The starting design is an antibody Fv of 228 residues that does not settle into any reliable position against its target, a catalase-related immune-responsive protein from Pseudomonadota. All structures here are predicted, and every statement about binding is computed from their interfaces, not measured.

Target sequence: MWQQPGDLFRKMNAAQTQALFDNTARQVGQASKHIQERHVANCSKADPAYGKGVAEALARFAAGKL

Starting design: VH: DVQLVESGGGLVQPGGSLRLSCTVSGISVDDGLMTWVRQAPGKGLEYIGYIDLDGDTNYADSVKGRFTISKDTSKNTVYLQMNSLRAEDTAVYYCARDDYLQPELDLWGQGTLVTVSS VL: DIQMTQSPSTLSASVGDRVTITCQSSQNVYDGLLVSWYQQKPGKAPKLLIYWTNNLQSGVPSRFSGSGSGTEFTLTISSLQPDDFATYYCAGRWRVGVWTFGQGTKLEIK

Backbone model:
Amino acid sequence: MWQQPGDLFRKMNAAQTQALFDNTARQVGQASKHIQERHVANCSKADPAYGKGVAEALARFAAGKL
Amino acid sequence: DVQLVESGGGLVQPGGSLRLSCTVSGISVDDGLMTWVRQAPGKGLEYIGYIDLDGDTNYADSVKGRFTISKDTSKNTVYLQMNSLRAEDTAVYYCARDDYLQPELDLWGQGTLVTVSS
Amino acid sequence: DIQMTQSPSTLSASVGDRVTITCQSSQNVYDGLLVSWYQQKPGKAPKLLIYWTNNLQSGVPSRFSGSGSGTEFTLTISSLQPDDFATYYCAGRWRVGVWTFGQGTKLEIK
Repeated sequence: MWQQPGDLFRKMNAAQTQALFDNTARQVGQASKHIQERHVANCSKADPAYGKGVAEALARFAAGKL
Repeated sequence: DVQLVESGGGLVQPGGSLRLSCTVSGISVDDGLMTWVRQAPGKGLEYIGYIDLDGDTNYADSVKGRFTISKDTSKNTVYLQMNSLRAEDTAVYYCARDDYLQPELDLWGQGTLVTVSS
Repeated sequence: DIQMTQSPSTLSASVGDRVTITCQSSQNVYDGLLVSWYQQKPGKAPKLLIYWTNNLQSGVPSRFSGSGSGTEFTLTISSLQPDDFATYYCAGRWRVGVWTFGQGTKLEIK
């Protein structure tokens, strides 16, 4: 159930959200495309900004910028 | 290469039903929010609805209760069941992929025409 | 629900001109609004040009650019070419998977 993660996400400040995105990308970015897609889908269901932030961080991870 | 091919369009009477298919190759239907968008003749684009990898759906208010999106992952195909059709449902119906990793409608089929007329 | 209001409805311009098309959302969806721009030629499906407000899609010429924030978004073509004759749509994604399209701008090349 992704509603509780969305509530927690919306209480974070900008520094906390950026750390969340970057750490998630480091943990998930070596996984297969399907696993990354599943994770982004789950984050997006919690909050669209959460999903977007994770997707952007995964792109930075893939480009070697994390 | 990736292809989305819509089929099942045609002429139908008001109040009738029609099922559209979107057959996907090169990617899985689970690789995005599979989305239906329609365009009435001479008009703009209108979002209809999506189905995600879990089978969760969303519908525009204009079609809610009348249209149902489903999928068959074993056939890599998405369906749009259209019931209680009205003249204003006349349009070219596109399927499109809304990518999870870069959210945007980046892949489109060529569309299938549905005409609702007496 | 969010609405995207696009202007102008028709634009006539010459090859080499700089053109700008605007799109305005009915609400400030600061945390969740993703804006995309599409080109559509007669009888063809829309083609993605710009995603996430200002990112150029692969294979799209660099004369296309996007900008904006809050409720106002723009598509700019810096030097209009003959191939750019088309109708252009903005689209806002304001909830998971939910898109609203602008009404379209028909760009006519003189």

Binder residues are marked HC for the heavy chain or LC for the light chain. Numbering runs sequentially along each chain and follows no antibody scheme. Each candidate is built on, and compared with, the best design so far, called the reference.

The first candidate carries LC R93Y, and predicted binding is essentially unchanged. The replacement exchanges a positive side chain in CDR-L3 for a neutral aromatic one, but the Fv has no dependable placement either way, so there are no contacts to compare. The starting design remains the reference.

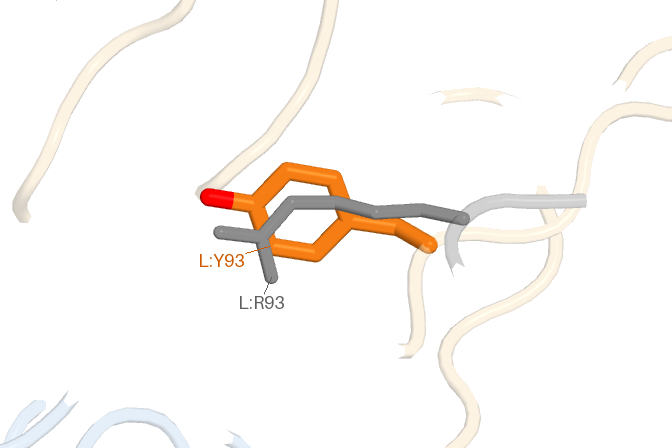
LC R93Y, with the old side chain in gray and the new one in orange; target residues are blue in close-ups, but none is near enough to appear here. Here and below, any dashes link polar atoms that lie close in one sampled model; some don't hold up in repeat predictions, and the text doesn't count them.

HC D99R/Q102E/D106F is expected to enhance affinity greatly. With these replacements, all in CDR-H3, the Fv takes up a defined position on a largely helical face of the target. HC R99 rests against target E37, HC E102 just reaches target K33, and HC F106 makes no lasting contact with the target.

The charges suit their neighbours: an acid that could repel target E37 becomes a base, and a new acid appears near a lysine. HC F106 may act through the shape of the loop. Because the replacements arrive together, none can be credited alone. All three are carried forward in the new reference.

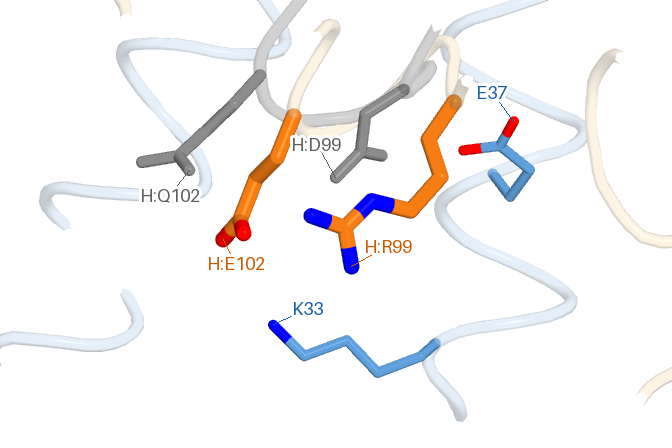
HC D99R and HC Q102E with target K33 and E37.

With HC D31M/D52Q/D56N, predicted binding is much weaker. In the reference, HC D31 in CDR-H1 hydrogen bonds to target H34, while HC D52 and HC D56 in CDR-H2 form salt bridges with target K45. The candidate can no longer be placed reliably. Glutamine and asparagine remain polar but cannot balance a lysine's charge, and methionine is a poor hydrogen-bond partner for histidine. Loss of the acidic contacts is the likely cause, although the share of each is unknown. The aspartates stay.

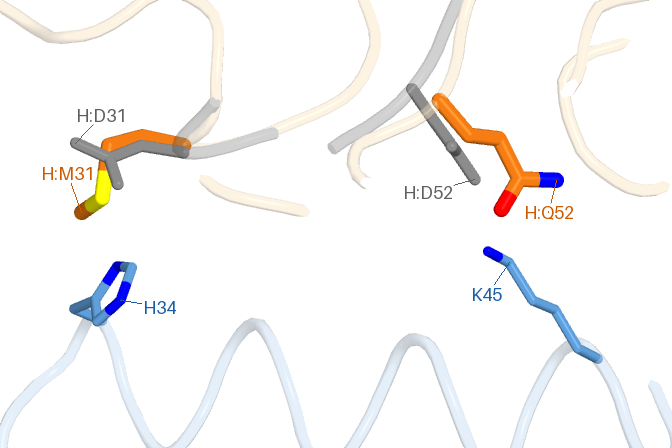
HC D31M and HC D52Q laid onto the reference pose, with target H34 and K45.

HC D98R is expected to hurt binding badly. Neither the aspartate nor the arginine at this CDR-H3 position holds a contact with the target, yet elsewhere LC D31 loses its packing against target A49. That small change hardly explains so large a drop. One possibility is that a longer side chain of opposite charge disturbs the base of the loop and shifts how the Fv sits. The replacement is dropped.

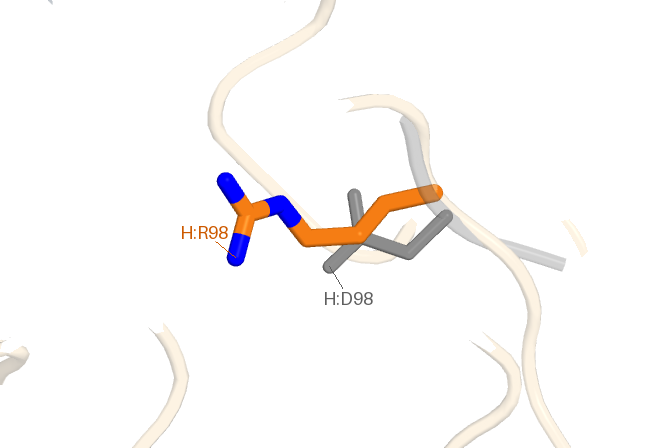
HC D98R, with no target residue close enough to be drawn.

HC L105G makes predicted binding far weaker. This CDR-H3 leucine has no persistent contact with the target, but with glycine in its place the Fv loses its defined position. Glycine removes a hydrophobic side chain and frees the backbone, so the leucine may serve to hold the loop in shape. The reference keeps it.

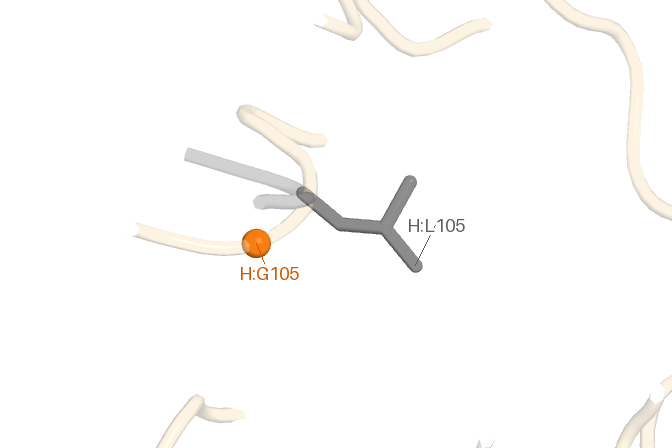
HC L105G, with no target residue within drawing range.

The next candidate, HC E104Y, has stronger predicted binding. Neither glutamate nor tyrosine at this CDR-H3 position engages the target steadily. The new contacts appear in CDR-L1, where LC Y30 now hydrogen bonds to target D47, a loop residue, and lies against both D47 and target P48. The effect therefore seems indirect: trading a charge for an aromatic ring may adjust CDR-H3, or its fit with the light chain, so that CDR-L1 meets the target more closely. This candidate becomes the reference, adding HC Y104 to the earlier CDR-H3 replacements.

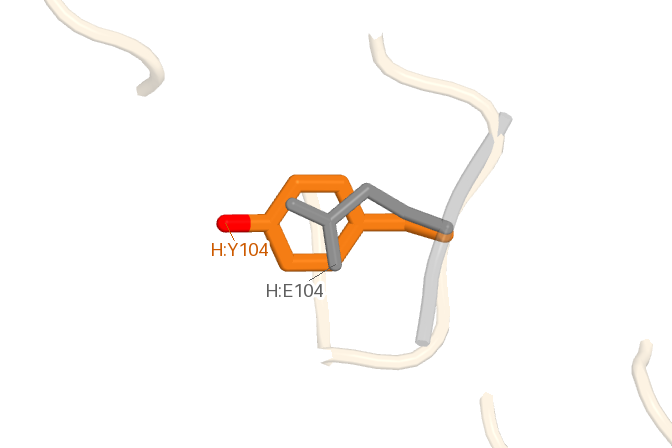
HC E104Y, with no target residue near enough to show.

HC D30N/L53D/L101M is expected to reduce affinity sharply. In the reference, HC D30 in CDR-H1 only grazes target H34, but both leucines are well engaged. HC L53 in CDR-H2 sits against target R38 and A41. HC L101 in CDR-H3 nestles against target Q36, E37 and L58, and its backbone hydrogen bonds to E37.

The candidate has no trustworthy placement. An aspartate might seem a good partner for target R38, but it gives up the nonpolar surface that covers A41, and a flexible methionine may fit less snugly than leucine. These effects cannot be separated, and none of the replacements is kept.

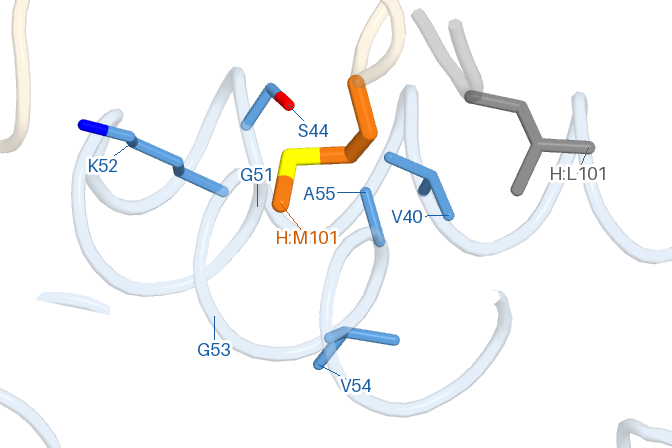
HC L101M laid onto the reference pose, with target V40, S44, G51, K52, G53, V54 and A55.

For HC D30E/L53W/Y100W, predicted binding is much weaker. HC Y100 in CDR-H3 normally lies along a target helix, touching E37, V40, A41 and S44, with a backbone hydrogen bond to E37. HC L53 meets the same A41, so tryptophans at both positions may crowd one patch, which would account for the Fv no longer finding a clear position. Lengthening the acid at HC 30, on the rim by target H34, looks milder, but its effect is not isolated. The reference stands.

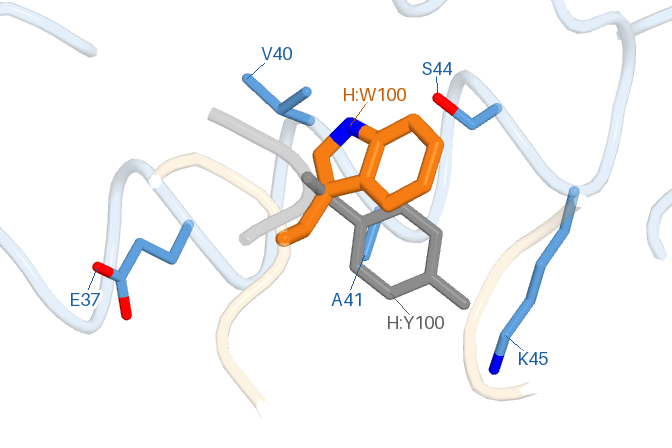
HC Y100W with target E37, V40, A41, S44 and K45.

LC Y30L is expected to reduce affinity. The CDR-L1 tyrosine hydrogen bonds to target D47 and covers D47, P48 and A49, whereas the leucine merely brushes target K52. The neighbouring LC D31 also loses its contact with target P48. Leucine has neither a broad ring to lay against proline and alanine nor a hydroxyl, which probably loosens this edge of the interface even though the Fv stays docked. The tyrosine is retained.

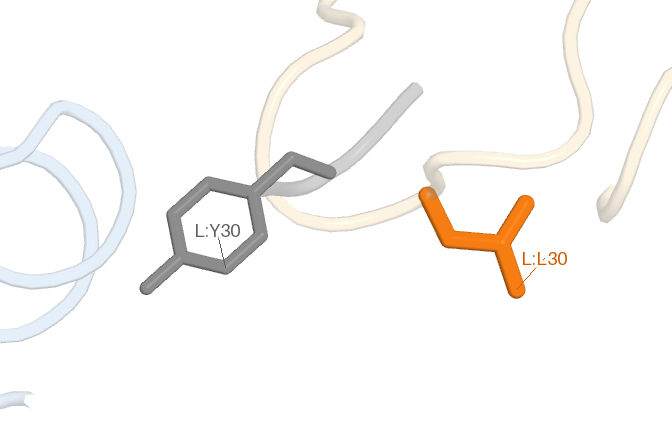
LC Y30L, with the reference binder laid onto the candidate's pose and no target residue close enough to be drawn.

HC Y100I on its own leaves predicted binding far weaker. The tyrosine's contacts along target E37, V40, A41 and S44 give way to a complex with no reliable arrangement. Isoleucine is shorter and branches next to the backbone, so it probably cannot span those helical turns, and it may also strain the backbone hydrogen bond to target E37. Hydrophobicity alone does not appear to be enough here, and HC Y100 stays.

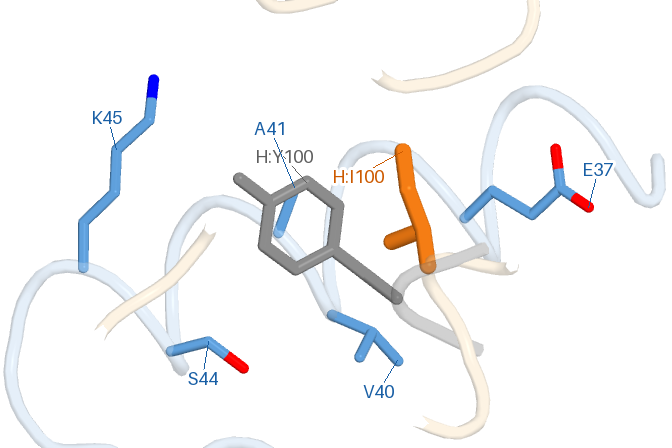
HC Y100I beside target E37, V40, A41, S44 and K45.

LC L34V is expected neither to help nor to hurt binding appreciably. Valine at this CDR-L1 position leans on target K52, as leucine does. Around it the contacts shift: LC W52 comes to rest against target K52 and A55, HC L53 leaves target A41, and LC Y30 loses both its hydrogen bond and its packing with target D47. The gains may offset the losses, or those particular contacts may matter little. With no clear advantage in the candidate, the reference keeps leucine.

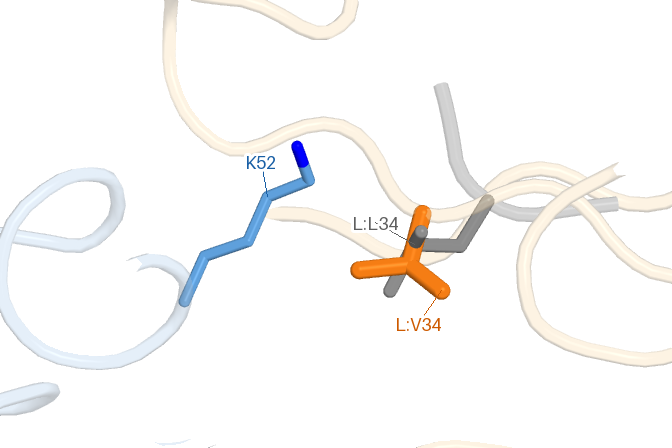
LC L34V with target K52.

HC G32M is expected to cause a large loss of affinity. The CDR-H1 glycine lies just within reach of target E37, and the methionine finds no stable contact in its place. HC L53 loses target A41, and LC Y30 loses its hydrogen bond and packing with target D47. The same contacts disappear with LC L34V at no evident net cost, so they are an incomplete explanation. The position may lack room for a large side chain, or may need a backbone shape that glycine adopts easily. Glycine is kept.

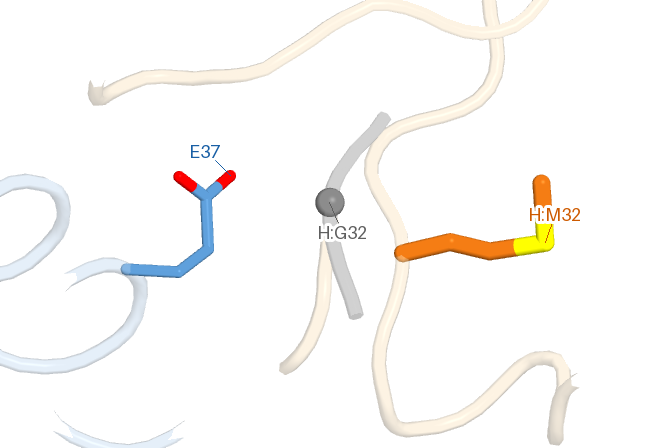
HC G32M with target E37.

Predicted binding is much weaker with HC D52S. The aspartate forms a salt bridge with target K45, and the serine variant has no dependable position on the target. Serine is shorter and uncharged, so the missing ion pair is the simplest explanation, though a change in the shape of CDR-H2 could contribute. The other acids in the loop are still present and do not compensate, which shows that HC D52 matters individually in these models. It stays in the reference.

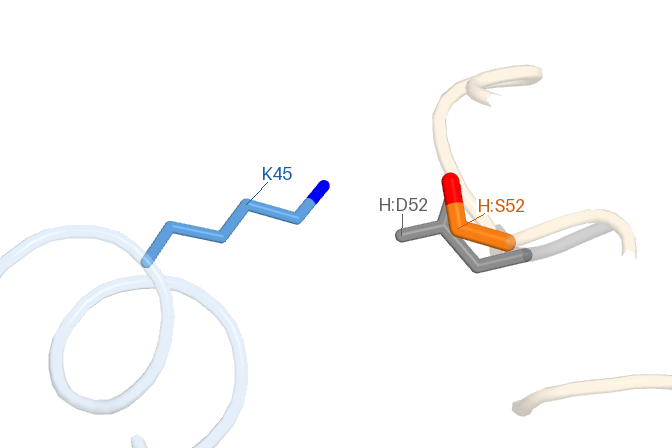
HC D52S laid onto the reference pose, with target K45.

Combining HC D52E/L53M with LC L34K is expected to hurt binding severely. In the reference, HC D52 pairs with target K45, HC L53 covers target R38 and A41, and LC L34 touches target K52. The candidate's placement is too uncertain to assign contacts. Glutamate keeps the charge but carries it farther out, methionine changes the packing shape, and the new lysine brings a positive charge next to target K52. Any of these could be responsible, so glutamate at HC 52 is not ruled out by itself. The set is discarded.

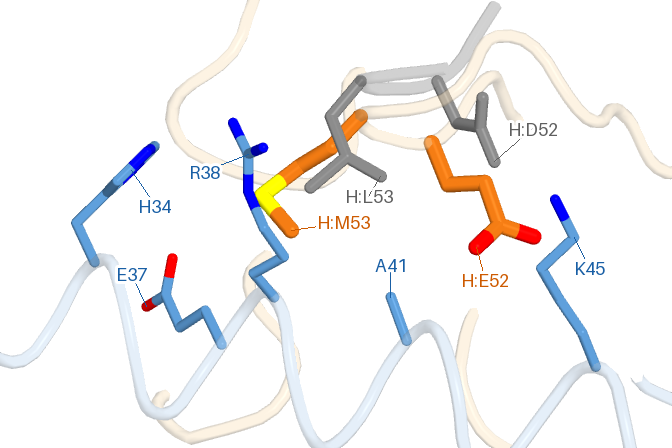
HC L53M and HC D52E with target H34, E37, R38, A41 and K45.

HC D54P/Y100L together with LC Y30W gives far weaker predicted binding. HC D54 in CDR-H2 forms salt bridges with target R38 and K45 in the reference, and proline both removes that charge and constrains the backbone. Leucine at HC 100 lacks the ring that lies along the target helix, as isoleucine does. Tryptophan at LC 30 stays aromatic but presents a different shape to target D47, P48 and A49. The Fv loses its defined position, the cause cannot be pinned on one replacement, and the reference is unchanged.

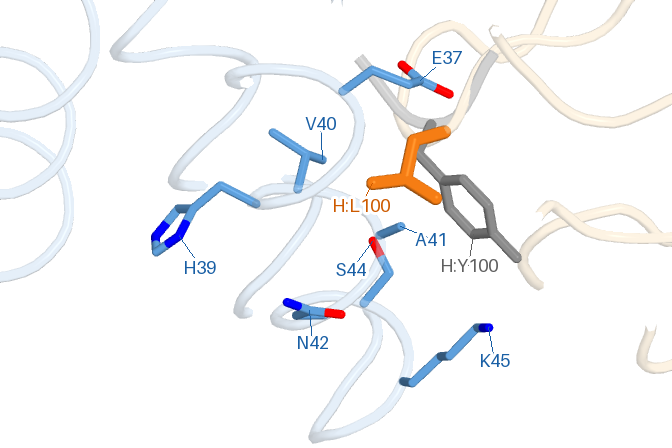
HC Y100L laid onto the reference pose, with target E37, H39, V40, A41, N42, S44 and K45.

The best design overall is the starting Fv with HC D99R/Q102E/E104Y/D106F and an unaltered light chain. Its predicted binding is far stronger than that of the start, and its interface is modelled with confidence.

Final design: VH: DVQLVESGGGLVQPGGSLRLSCTVSGISVDDGLMTWVRQAPGKGLEYIGYIDLDGDTNYADSVKGRFTISKDTSKNTVYLQMNSLRAEDTAVYYCARDRYLEPYLFLWGQGTLVTVSS VL: DIQMTQSPSTLSASVGDRVTITCQSSQNVYDGLLVSWYQQKPGKAPKLLIYWTNNLQSGVPSRFSGSGSGTEFTLTISSLQPDDFATYYCAGRWRVGVWTFGQGTKLEIK

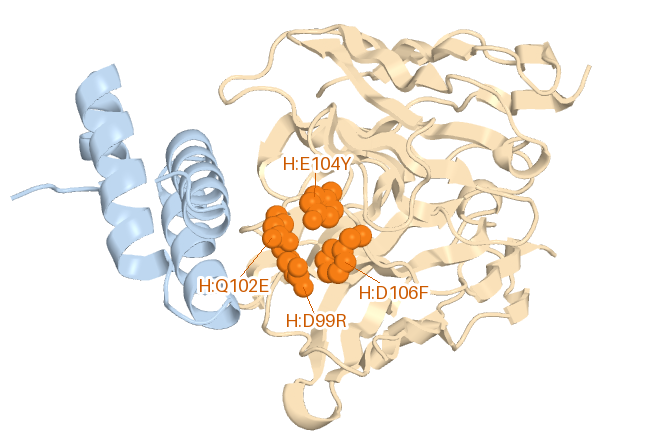
The whole final complex, with the target in pale blue, the binder in pale orange and the side chains that differ from the start as orange spheres.

The predictions favor a binder that meets this target's basic residues with acids. HC D52, D54 and D56 gather around target K45, with HC D54 also reaching target R38. HC E102 forms a salt bridge with target K33 in the final model, and HC D31 hydrogen bonds to target H34. Among these acids, only HC D52 is tested alone. Target E37 is met by HC R99 and by backbone hydrogen bonds from HC Y100 and HC L101.

For packing, the models favor tyrosine at HC 100 along the target helix from E37 to S44, flanked by leucines at HC 53 and HC 101, and another tyrosine at LC 30 over target D47, P48 and A49. LC D31 adds contact with target P48 and A49 and a backbone hydrogen bond to target K52, while LC V96 meets target S44 and P48. Either leucine or valine serves at LC 34 beside target K52.

Positions with little or no direct contact matter too: the predictions prefer glycine at HC 32, aspartate at HC 98, tyrosine at HC 104 and leucine at HC 105. They argue against neutralizing the CDR-H2 acids, exchanging the interface tyrosines for aliphatic residues, adding bulk at HC 32, or assuming that a CDR-H3 residue is free to change because it does not touch the target.